Researcher: The target is the iron-sulfur cluster assembly protein CyaY from Gammaproteobacteria.

Target sequence: MSLSNSQFHDLVDTTQINLEDIIDNSDVDIDIENSAGILTLTFENQHQLILSRQEPLKQLWLADRTGGFHFDYDSSQTAWYCAGTEQTLGQMLSDILLAHTQHNFDLSSL

Starting antibody Fv, numbered sequentially along each chain: VH: EVQLQQSGAELVRPGASVKLSCTASGFTYTSRYMHWVKQRPEQGLEWIGRIDLSDGSARYAPKFQDKATITADTSSNTAYLQLSSLTSEDTAVYYCTRGPWVPNDKFAYWGQGTTLTVSS VL: DIQMTQTTSSLSASLGDRVTISCRASQDISIDLNWYQQKPDGTVKLLIYYASNLESGVPSRFSGSGSGTDYSLTISNLEQEDIATYFCQQTYTAFRTFGGGTKLEIK

Folding the sequences together gives this model.
Amino acid sequence: MSLSNSQFHDLVDTTQINLEDIIDNSDVDIDIENSAGILTLTFENQHQLILSRQEPLKQLWLADRTGGFHFDYDSSQTAWYCAGTEQTLGQMLSDILLAHTQHNFDLSSL
Amino acid sequence: EVQLQQSGAELVRPGASVKLSCTASGFTYTSRYMHWVKQRPEQGLEWIGRIDLSDGSARYAPKFQDKATITADTSSNTAYLQLSSLTSEDTAVYYCTRGPWVPNDKFAYWGQGTTLTVSS
Amino acid sequence: DIQMTQTTSSLSASLGDRVTISCRASQDISIDLNWYQQKPDGTVKLLIYYASNLESGVPSRFSGSGSGTDYSLTISNLEQEDIATYFCQQTYTAFRTFGGGTKLEIK
Repeated sequence: MSLSNSQFHDLVDTTQINLEDIIDNSDVDIDIENSAGILTLTFENQHQLILSRQEPLKQLWLADRTGGFHFDYDSSQTAWYCAGTEQTLGQMLSDILLAHTQHNFDLSSL
Repeated sequence: EVQLQQSGAELVRPGASVKLSCTASGFTYTSRYMHWVKQRPEQGLEWIGRIDLSDGSARYAPKFQDKATITADTSSNTAYLQLSSLTSEDTAVYYCTRGPWVPNDKFAYWGQGTTLTVSS
Repeated sequence: DIQMTQTTSSLSASLGDRVTISCRASQDISIDLNWYQQKPDGTVKLLIYYASNLESGVPSRFSGSGSGTDYSLTISNLEQEDIATYFCQQTYTAFRTFGGGTKLEIK
């Protein structure tokens, strides 16, 4: 089942808002910028994590200084999924945020 | 210094088993996965499988499902590849490889390779 | 399983040449394709990830392109150190598969 452009953008927007809310409700100091549909997290050491969208591919992309990942929406899991690593976006982000902040985030709702 | 150090060359007889090792050192972050790759003489690279270092679970390419067992010892940052019921088809160089850090899983770092010779 | 096909198994070129190595996937793999270089001594190095991204430390004369099923690696201004076998690899699924390799020789 393919996503329309509108459905794709709604899913990405919801994902970004949920991530922002989780981080904002924590006591962890992460700078968040959402501009033109691109969500950027900046950590205390100035490293960045970028969550962007690729409409033609219907993919959500996550990137940092060492590489990137792309996610397809898996409706059976109700989650963004990277088949190459067999991880959801929430699983991957929890690992990344733990490494940068030493804080365990529950990102299973993404 | 970042490296993946593999165990030394092995010469074994058909029907035996062998266990190869790969130890990671110098990495700032742990990787989630360690992968094993086979290369026979005159052939290309073949992915054998990988282990999830966080929980010890492994996945295998179908052709290696009954040949290979991948395990890890997280306390020593070492992954293992066990090959059973060896035949001449198992004569190859075996590589371990991993990404730069969790969660990145591109094969950016490679061990030096372990040569396995199965000879009757 | 996803088959990766490199139809050219061997390629000869002169120093300074521009060479292109092709790779085809048996199904659409988005852009989940990496390129590796294996030197004659067996050393393997990642060159390109996600079809077109240059790995840190790799010379800019290497570039990748493609999406879907058809991909290519281009080496501009060929140098002696580029003598190697080049493998494509899909990362679209957890079950990684490599192309058969393209051996590059200097004539």

Modeller: The structures and every effect described here come from computational prediction, not measurement.

Researcher: What does heavy-chain R59A with light-chain D32G do?

Modeller: The calculation strongly disfavors it. In the starting design, our parent, heavy-chain Arg59 forms a salt bridge with target Glu86, while light-chain Asp32 lies against target His70 and hydrogen-bonds to it. Alanine and glycine cannot supply those side-chain bonds, and the variant has no reliable placement on the target. Either loss could be responsible.

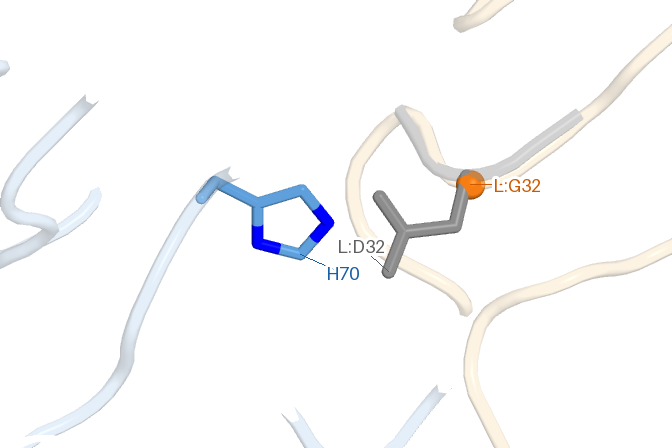
Light-chain D32G by target His70, overlaid on the parent's pose, with old side chains gray, new ones orange and target residues blue. Each close-up shows one of several predicted models, with close polar atoms joined by dashes; the text counts only contacts that most of the models share.

Researcher: What about heavy-chain R59Y with light-chain Y92W/A94N?

Modeller: This is also strongly disfavored, and its binding mode is uncertain. Tyrosine lacks the positive charge that pairs with target Glu86. In CDR-L3 of the parent, Tyr92 and Ala94 make backbone hydrogen bonds to target Gly84 and Ala83, respectively. Larger side chains might disturb that close approach, but the edits cannot be separated.

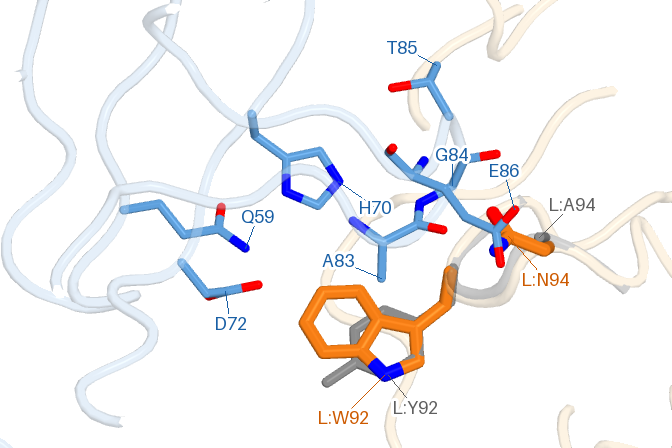
Light-chain Y92W/A94N overlaid on the parent's pose, near target His70, Ala83, Gly84 and Glu86.

Researcher: How does heavy-chain P103Y/D105N with light-chain S30I fare?

Modeller: It is favored and becomes the parent. In CDR-H3, Tyr103 meets target Phe69, Met92 and Ile96 as proline did, but with a larger ring. Asn105 rests against target Phe69, which the aspartate only grazed. Light-chain Ile30 trades serine's hydrogen bond to target Gln59 for contact with target His70. Some packing by other binder tyrosines is lost. More nonpolar surface and less negative charge may suit this acidic target, though no single edit can take the credit.

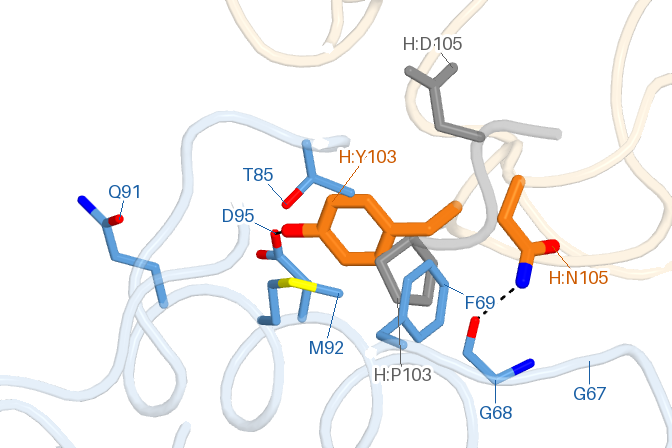
Heavy-chain P103Y/D105N with target Phe69, Thr85, Met92 and Asp95.

Researcher: And heavy-chain P100T with light-chain Y92T/A94T?

Modeller: The calculation disfavors that combination. Heavy-chain position 100 loses its contact with target Thr66, and light-chain Thr92 loses the backbone bond to target Gly84. Light-chain Thr94 still engages target Ala83 and Glu86, and heavy-chain Asn104 gains a hold on target Thr85. The loosening at light-chain position 92 is one plausible cause.

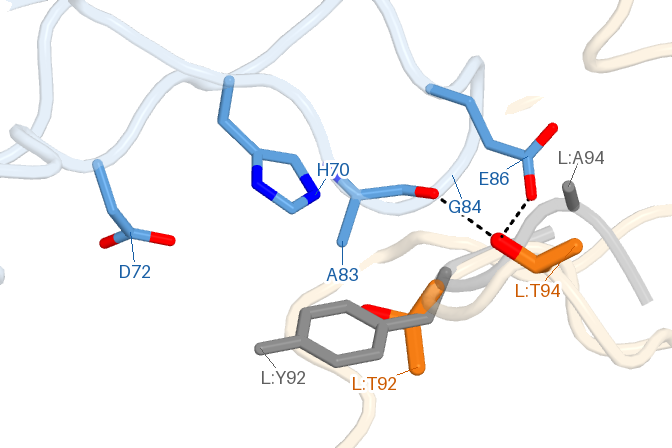
Light-chain Y92T/A94T with target His70, Ala83, Gly84 and Glu86.

Researcher: What happens with light-chain I30L/D32V/Y92R?

Modeller: It is strongly disfavored, with no dependable model of the complex. In the parent, light-chain Ile30 and Asp32 both meet target His70, and light-chain Tyr92 bonds to target Gly84. Valine cannot replace the aspartate's hydrogen bond, which may matter, but the whole patch changes at once.

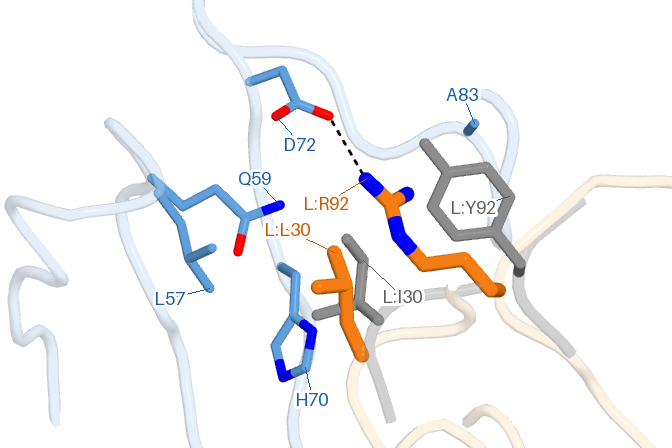
Light-chain I30L/Y92R with target Leu57, Gln59, His70 and Asp72.

Researcher: What does heavy-chain R59Y do alone?

Modeller: On its own it is disfavored. Arginine in this CDR-H2 position lies along target Glu86 and pairs with its charge, whereas tyrosine only brushes it. The cost belongs to this edit, and the missing salt bridge is the likely reason.

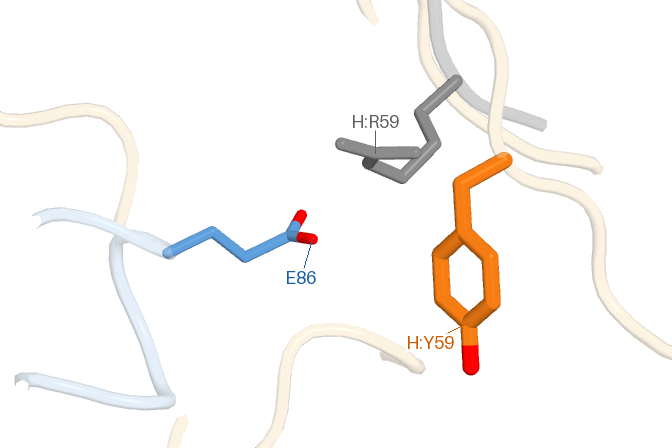
Heavy-chain R59Y beside target Glu86.

Researcher: How about heavy-chain P100G with light-chain F95I?

Modeller: The calculation favors this pair, so both are carried forward. Glycine gives up proline's contact with target Thr66, and light-chain position 95 has no lasting target contact with either side chain. The gains appear nearby in CDR-H3, where Val102 meets target Ile96 and Asn104 meets target Thr85. Glycine's flexibility may let the loop settle, but the light-chain edit could also act indirectly.

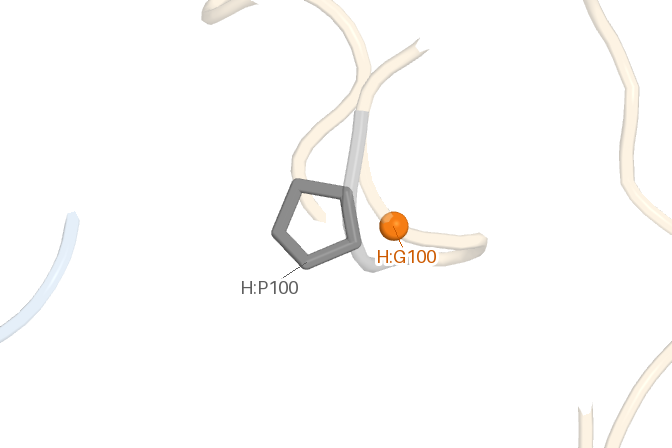
Heavy-chain P100G, with the earlier binder overlaid on the variant's pose and no target residue near enough to draw.

Researcher: What comes of heavy-chain A58T/Y103G?

Modeller: That variant is disfavored. Heavy-chain position 58 stays clear of the target. In the current parent, heavy-chain Tyr103 hydrogen-bonds to target Asp64 and lies against both it and target Phe69. Glycine leaves only glancing contacts, and heavy-chain Trp101 also loses target Leu98. Removing the ring and hydroxyl is the likelier cause.

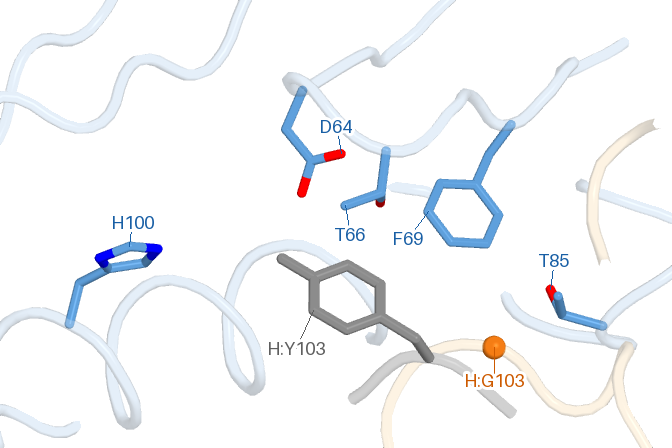
Heavy-chain Y103G with target Asp64, Thr66, Phe69 and Thr85.

Researcher: And heavy-chain Y33F/R59Y with light-chain A94I?

Modeller: It is strongly disfavored. Heavy-chain Phe33 and light-chain Ile94 both touch target Glu86, but heavy-chain Tyr59 offers it no salt bridge. Light-chain positions 92 and 94 lose their backbone bonds to target Gly84 and Ala83, and light-chain Tyr50 loses its bond to target Gly68. Nonpolar contact seems a poor substitute for these polar interactions, even with a new bond from heavy-chain Arg32 to the backbone of target Glu86.

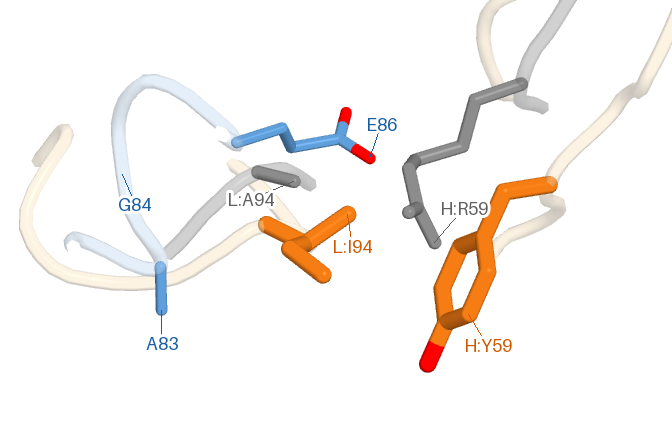
Heavy-chain R59Y and light-chain A94I with target Ala83, Gly84 and Glu86.

Researcher: What about heavy-chain R50Y with light-chain Y92H?

Modeller: The calculation strongly disfavors it and cannot place the antibody with any certainty. Heavy-chain Arg50 is the other salt-bridge partner of target Glu86, and tyrosine removes that charge. Light-chain Tyr92, which now lies against target His70 as well as bonding to target Gly84, becomes a smaller, more polar ring. Both changes could contribute.

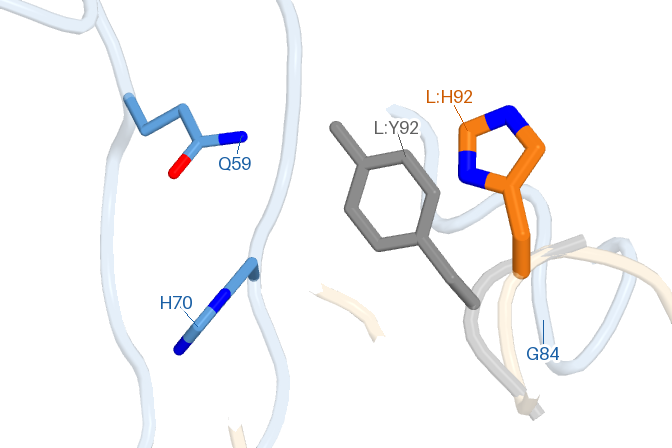
Light-chain Y92H with target Gln59, His70 and Gly84.

Researcher: What does heavy-chain A58T do by itself?

Modeller: The calculation is essentially indifferent, and the parent stays. Neither alanine nor threonine keeps a contact with the target here. This points to Y103G as the costly half of the earlier heavy-chain A58T/Y103G pair.

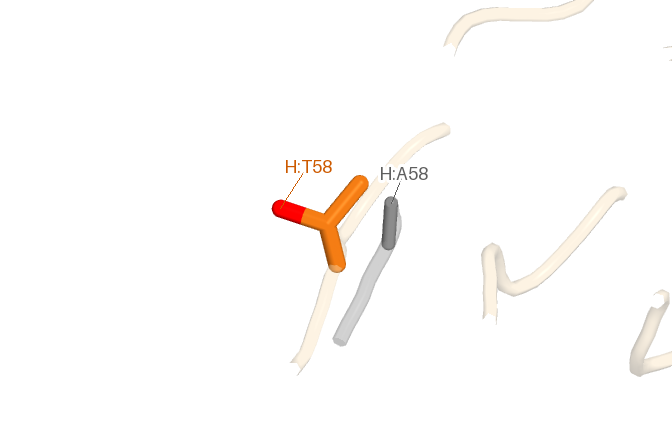
Heavy-chain A58T, with no target residue near enough to draw.

Researcher: How does heavy-chain R59I with light-chain Y92F do?

Modeller: It is strongly disfavored, and no trustworthy binding mode emerges. Isoleucine cannot pair with the charge of target Glu86. Phenylalanine keeps the ring that meets target His70 but drops the hydroxyl. Since the arginine is lost too, this does not show whether that hydroxyl matters.

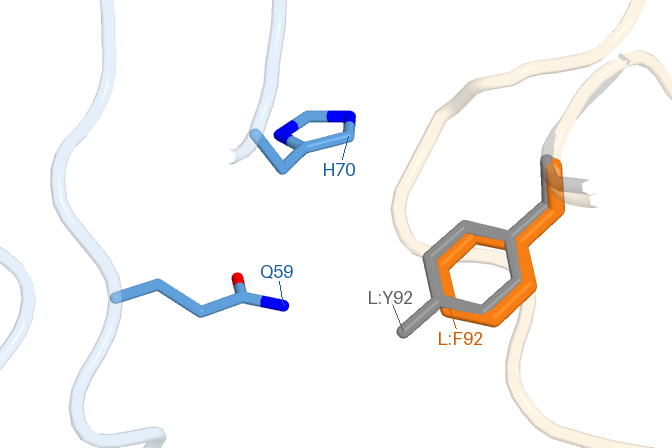
Light-chain Y92F overlaid on the parent's pose, near target Gln59 and His70.

Researcher: And heavy-chain R59Q/N105L?

Modeller: This pair is disfavored. Heavy-chain Gln59 still hydrogen-bonds to target Glu86, but without a charge. Heavy-chain Leu105 touches target Phe69 and Gly84 in addition to Thr85. Contacts shift around CDR-H3, and its Tyr103 loses the bond to target Asp64. The wider packing apparently fails to make up for the lost polar interactions.

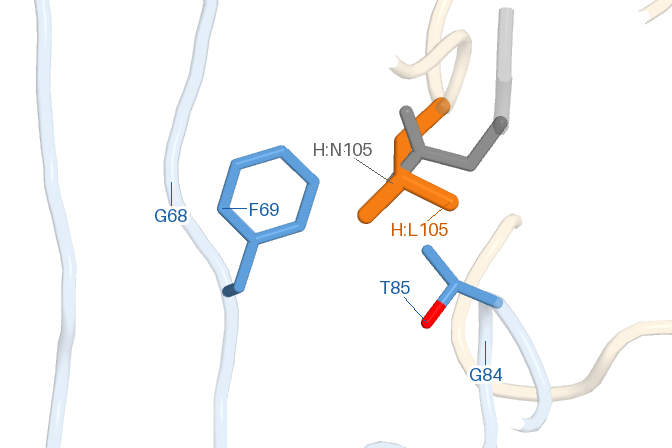
Heavy-chain N105L with target Gly68, Phe69, Gly84 and Thr85.

Researcher: What happens with heavy-chain Y29N and light-chain I30G/Y92H?

Modeller: The calculation strongly disfavors them. Heavy-chain position 29 has no stable target contact before or after. Light-chain Ile30 covers target Leu57, Trp61 and His70, and glycine abandons that patch. Light-chain His92 loses both the contact with target His70 and the backbone bond to target Gly84. These losses probably outweigh new bonds from CDR-H3 to the backbone of target Thr66 and Gly68.

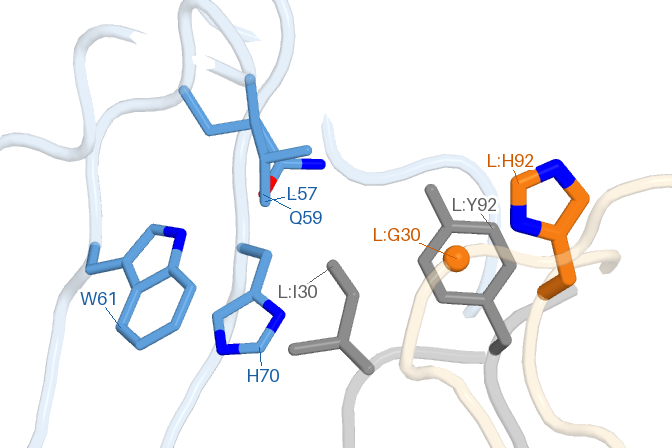
Light-chain I30G/Y92H with target Leu57, Gln59, Trp61 and His70.

Researcher: What about light-chain Y49H/R96N?

Modeller: It is disfavored. In the light-chain framework, His49 keeps tyrosine's contact with target Thr66 and adds a hydrogen bond to its backbone. In CDR-L3, Asn96 loses the bond arginine makes to the backbone of target Gly84. Asparagine may be too short to reach, though its effect is not isolated.

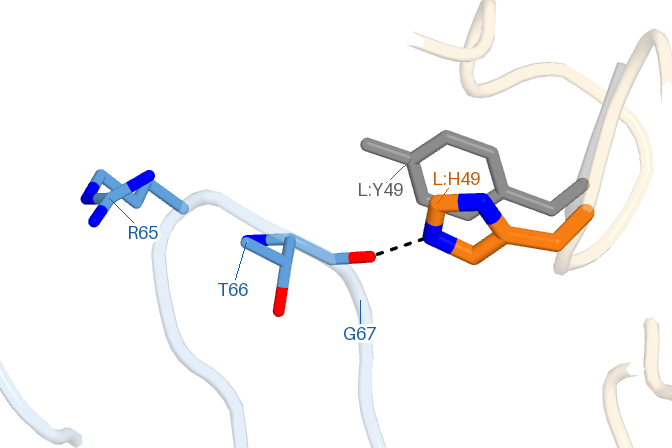
Light-chain Y49H with target Arg65, Thr66 and Gly67.

Researcher: How does light-chain I31V/D32Y fare?

Modeller: The variant is strongly disfavored, and its position on the target is unresolved. Light-chain Ile31 only skims target His70, whereas light-chain Asp32 hydrogen-bonds to it. Replacing that small carboxylate with a bulky ring is the more likely problem, consistent with the glycine and valine variants there.

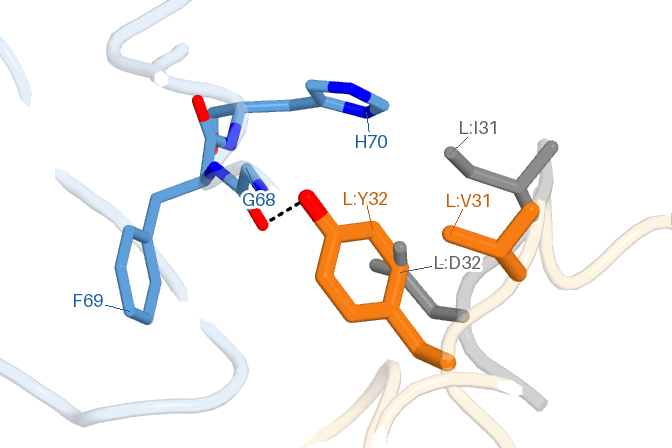
Light-chain I31V/D32Y with target Gly68, Phe69 and His70.

Researcher: And light-chain R96K?

Modeller: The calculation favors it, and it becomes the parent. Lysine keeps the hydrogen bond to the backbone of target Gly84, and heavy-chain Tyr33 gains one to the backbone of target Glu86. Lysine retains the positive charge and much of the reach, while its smaller tip may let neighboring residues fit better.

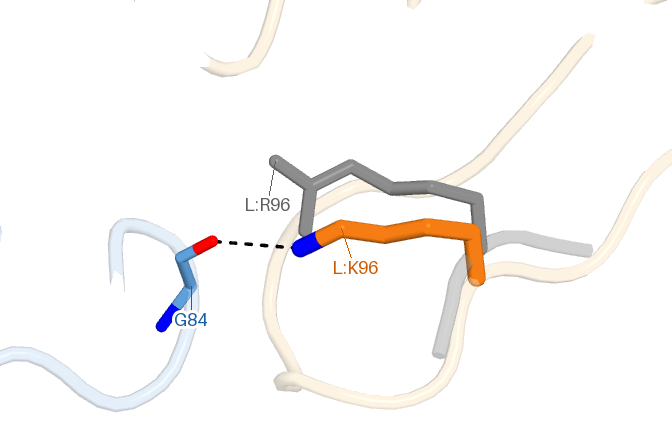
Light-chain R96K beside target Gly84.

Researcher: Which design comes out best overall?

Modeller: The one carrying heavy-chain P100G/P103Y/D105N and light-chain S30I/F95I/R96K. The calculation strongly favors it over the start and models its interface with confidence, though whether it really binds is unknown.

Its sequence is: VH: EVQLQQSGAELVRPGASVKLSCTASGFTYTSRYMHWVKQRPEQGLEWIGRIDLSDGSARYAPKFQDKATITADTSSNTAYLQLSSLTSEDTAVYYCTRGGWVYNNKFAYWGQGTTLTVSS VL: DIQMTQTTSSLSASLGDRVTISCRASQDIIIDLNWYQQKPDGTVKLLIYYASNLESGVPSRFSGSGSGTDYSLTISNLEQEDIATYFCQQTYTAIKTFGGGTKLEIK

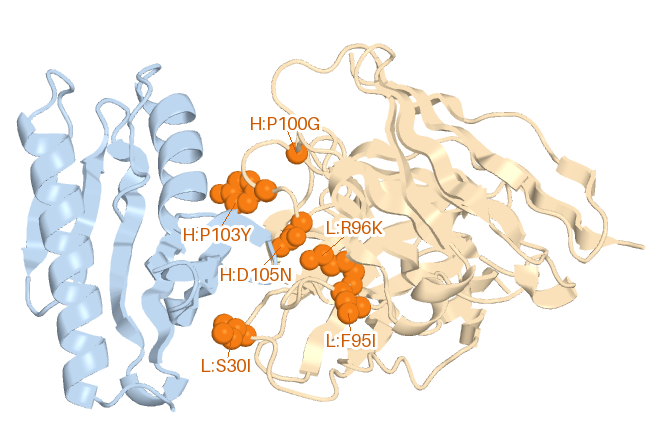
The final complex, with the target pale blue, the binder pale orange and side chains that differ from the start as orange spheres.

Researcher: What does this target want from a binder?

Modeller: The predictions favor positive charge at target Glu86, supplied by heavy-chain Arg50 and Arg59, with the evidence clearest for Arg59. Beside it, the backbone of target Ala83 and Gly84 takes hydrogen bonds from light-chain Tyr92, Ala94 and Lys96. That suggests keeping light-chain position 94 small and position 96 long and basic.

Around target His70, they favor light-chain Asp32 as a hydrogen-bond partner, Tyr92 as an aromatic neighbor, and nonpolar Ile30 reaching across to target Trp61. In CDR-H3, Tyr103 offers a ring to target Phe69 and hydrogen bonds to target Asp64 and Thr66. Heavy-chain Trp101 and Val102 give nonpolar cover to the target helix from Asp95 to Ala99, while heavy-chain Asn104 and Asn105 meet target Thr85.

The changes to avoid are neutralizing those arginines, stripping heavy-chain Tyr103 or light-chain Ile30 to glycine, and replacing light-chain Asp32 or Tyr92. Most of these appear only alongside other edits, so their individual costs remain inferences. Across the variants, added packing is not favored when it comes at the expense of the bonds to target Glu86 and Gly84.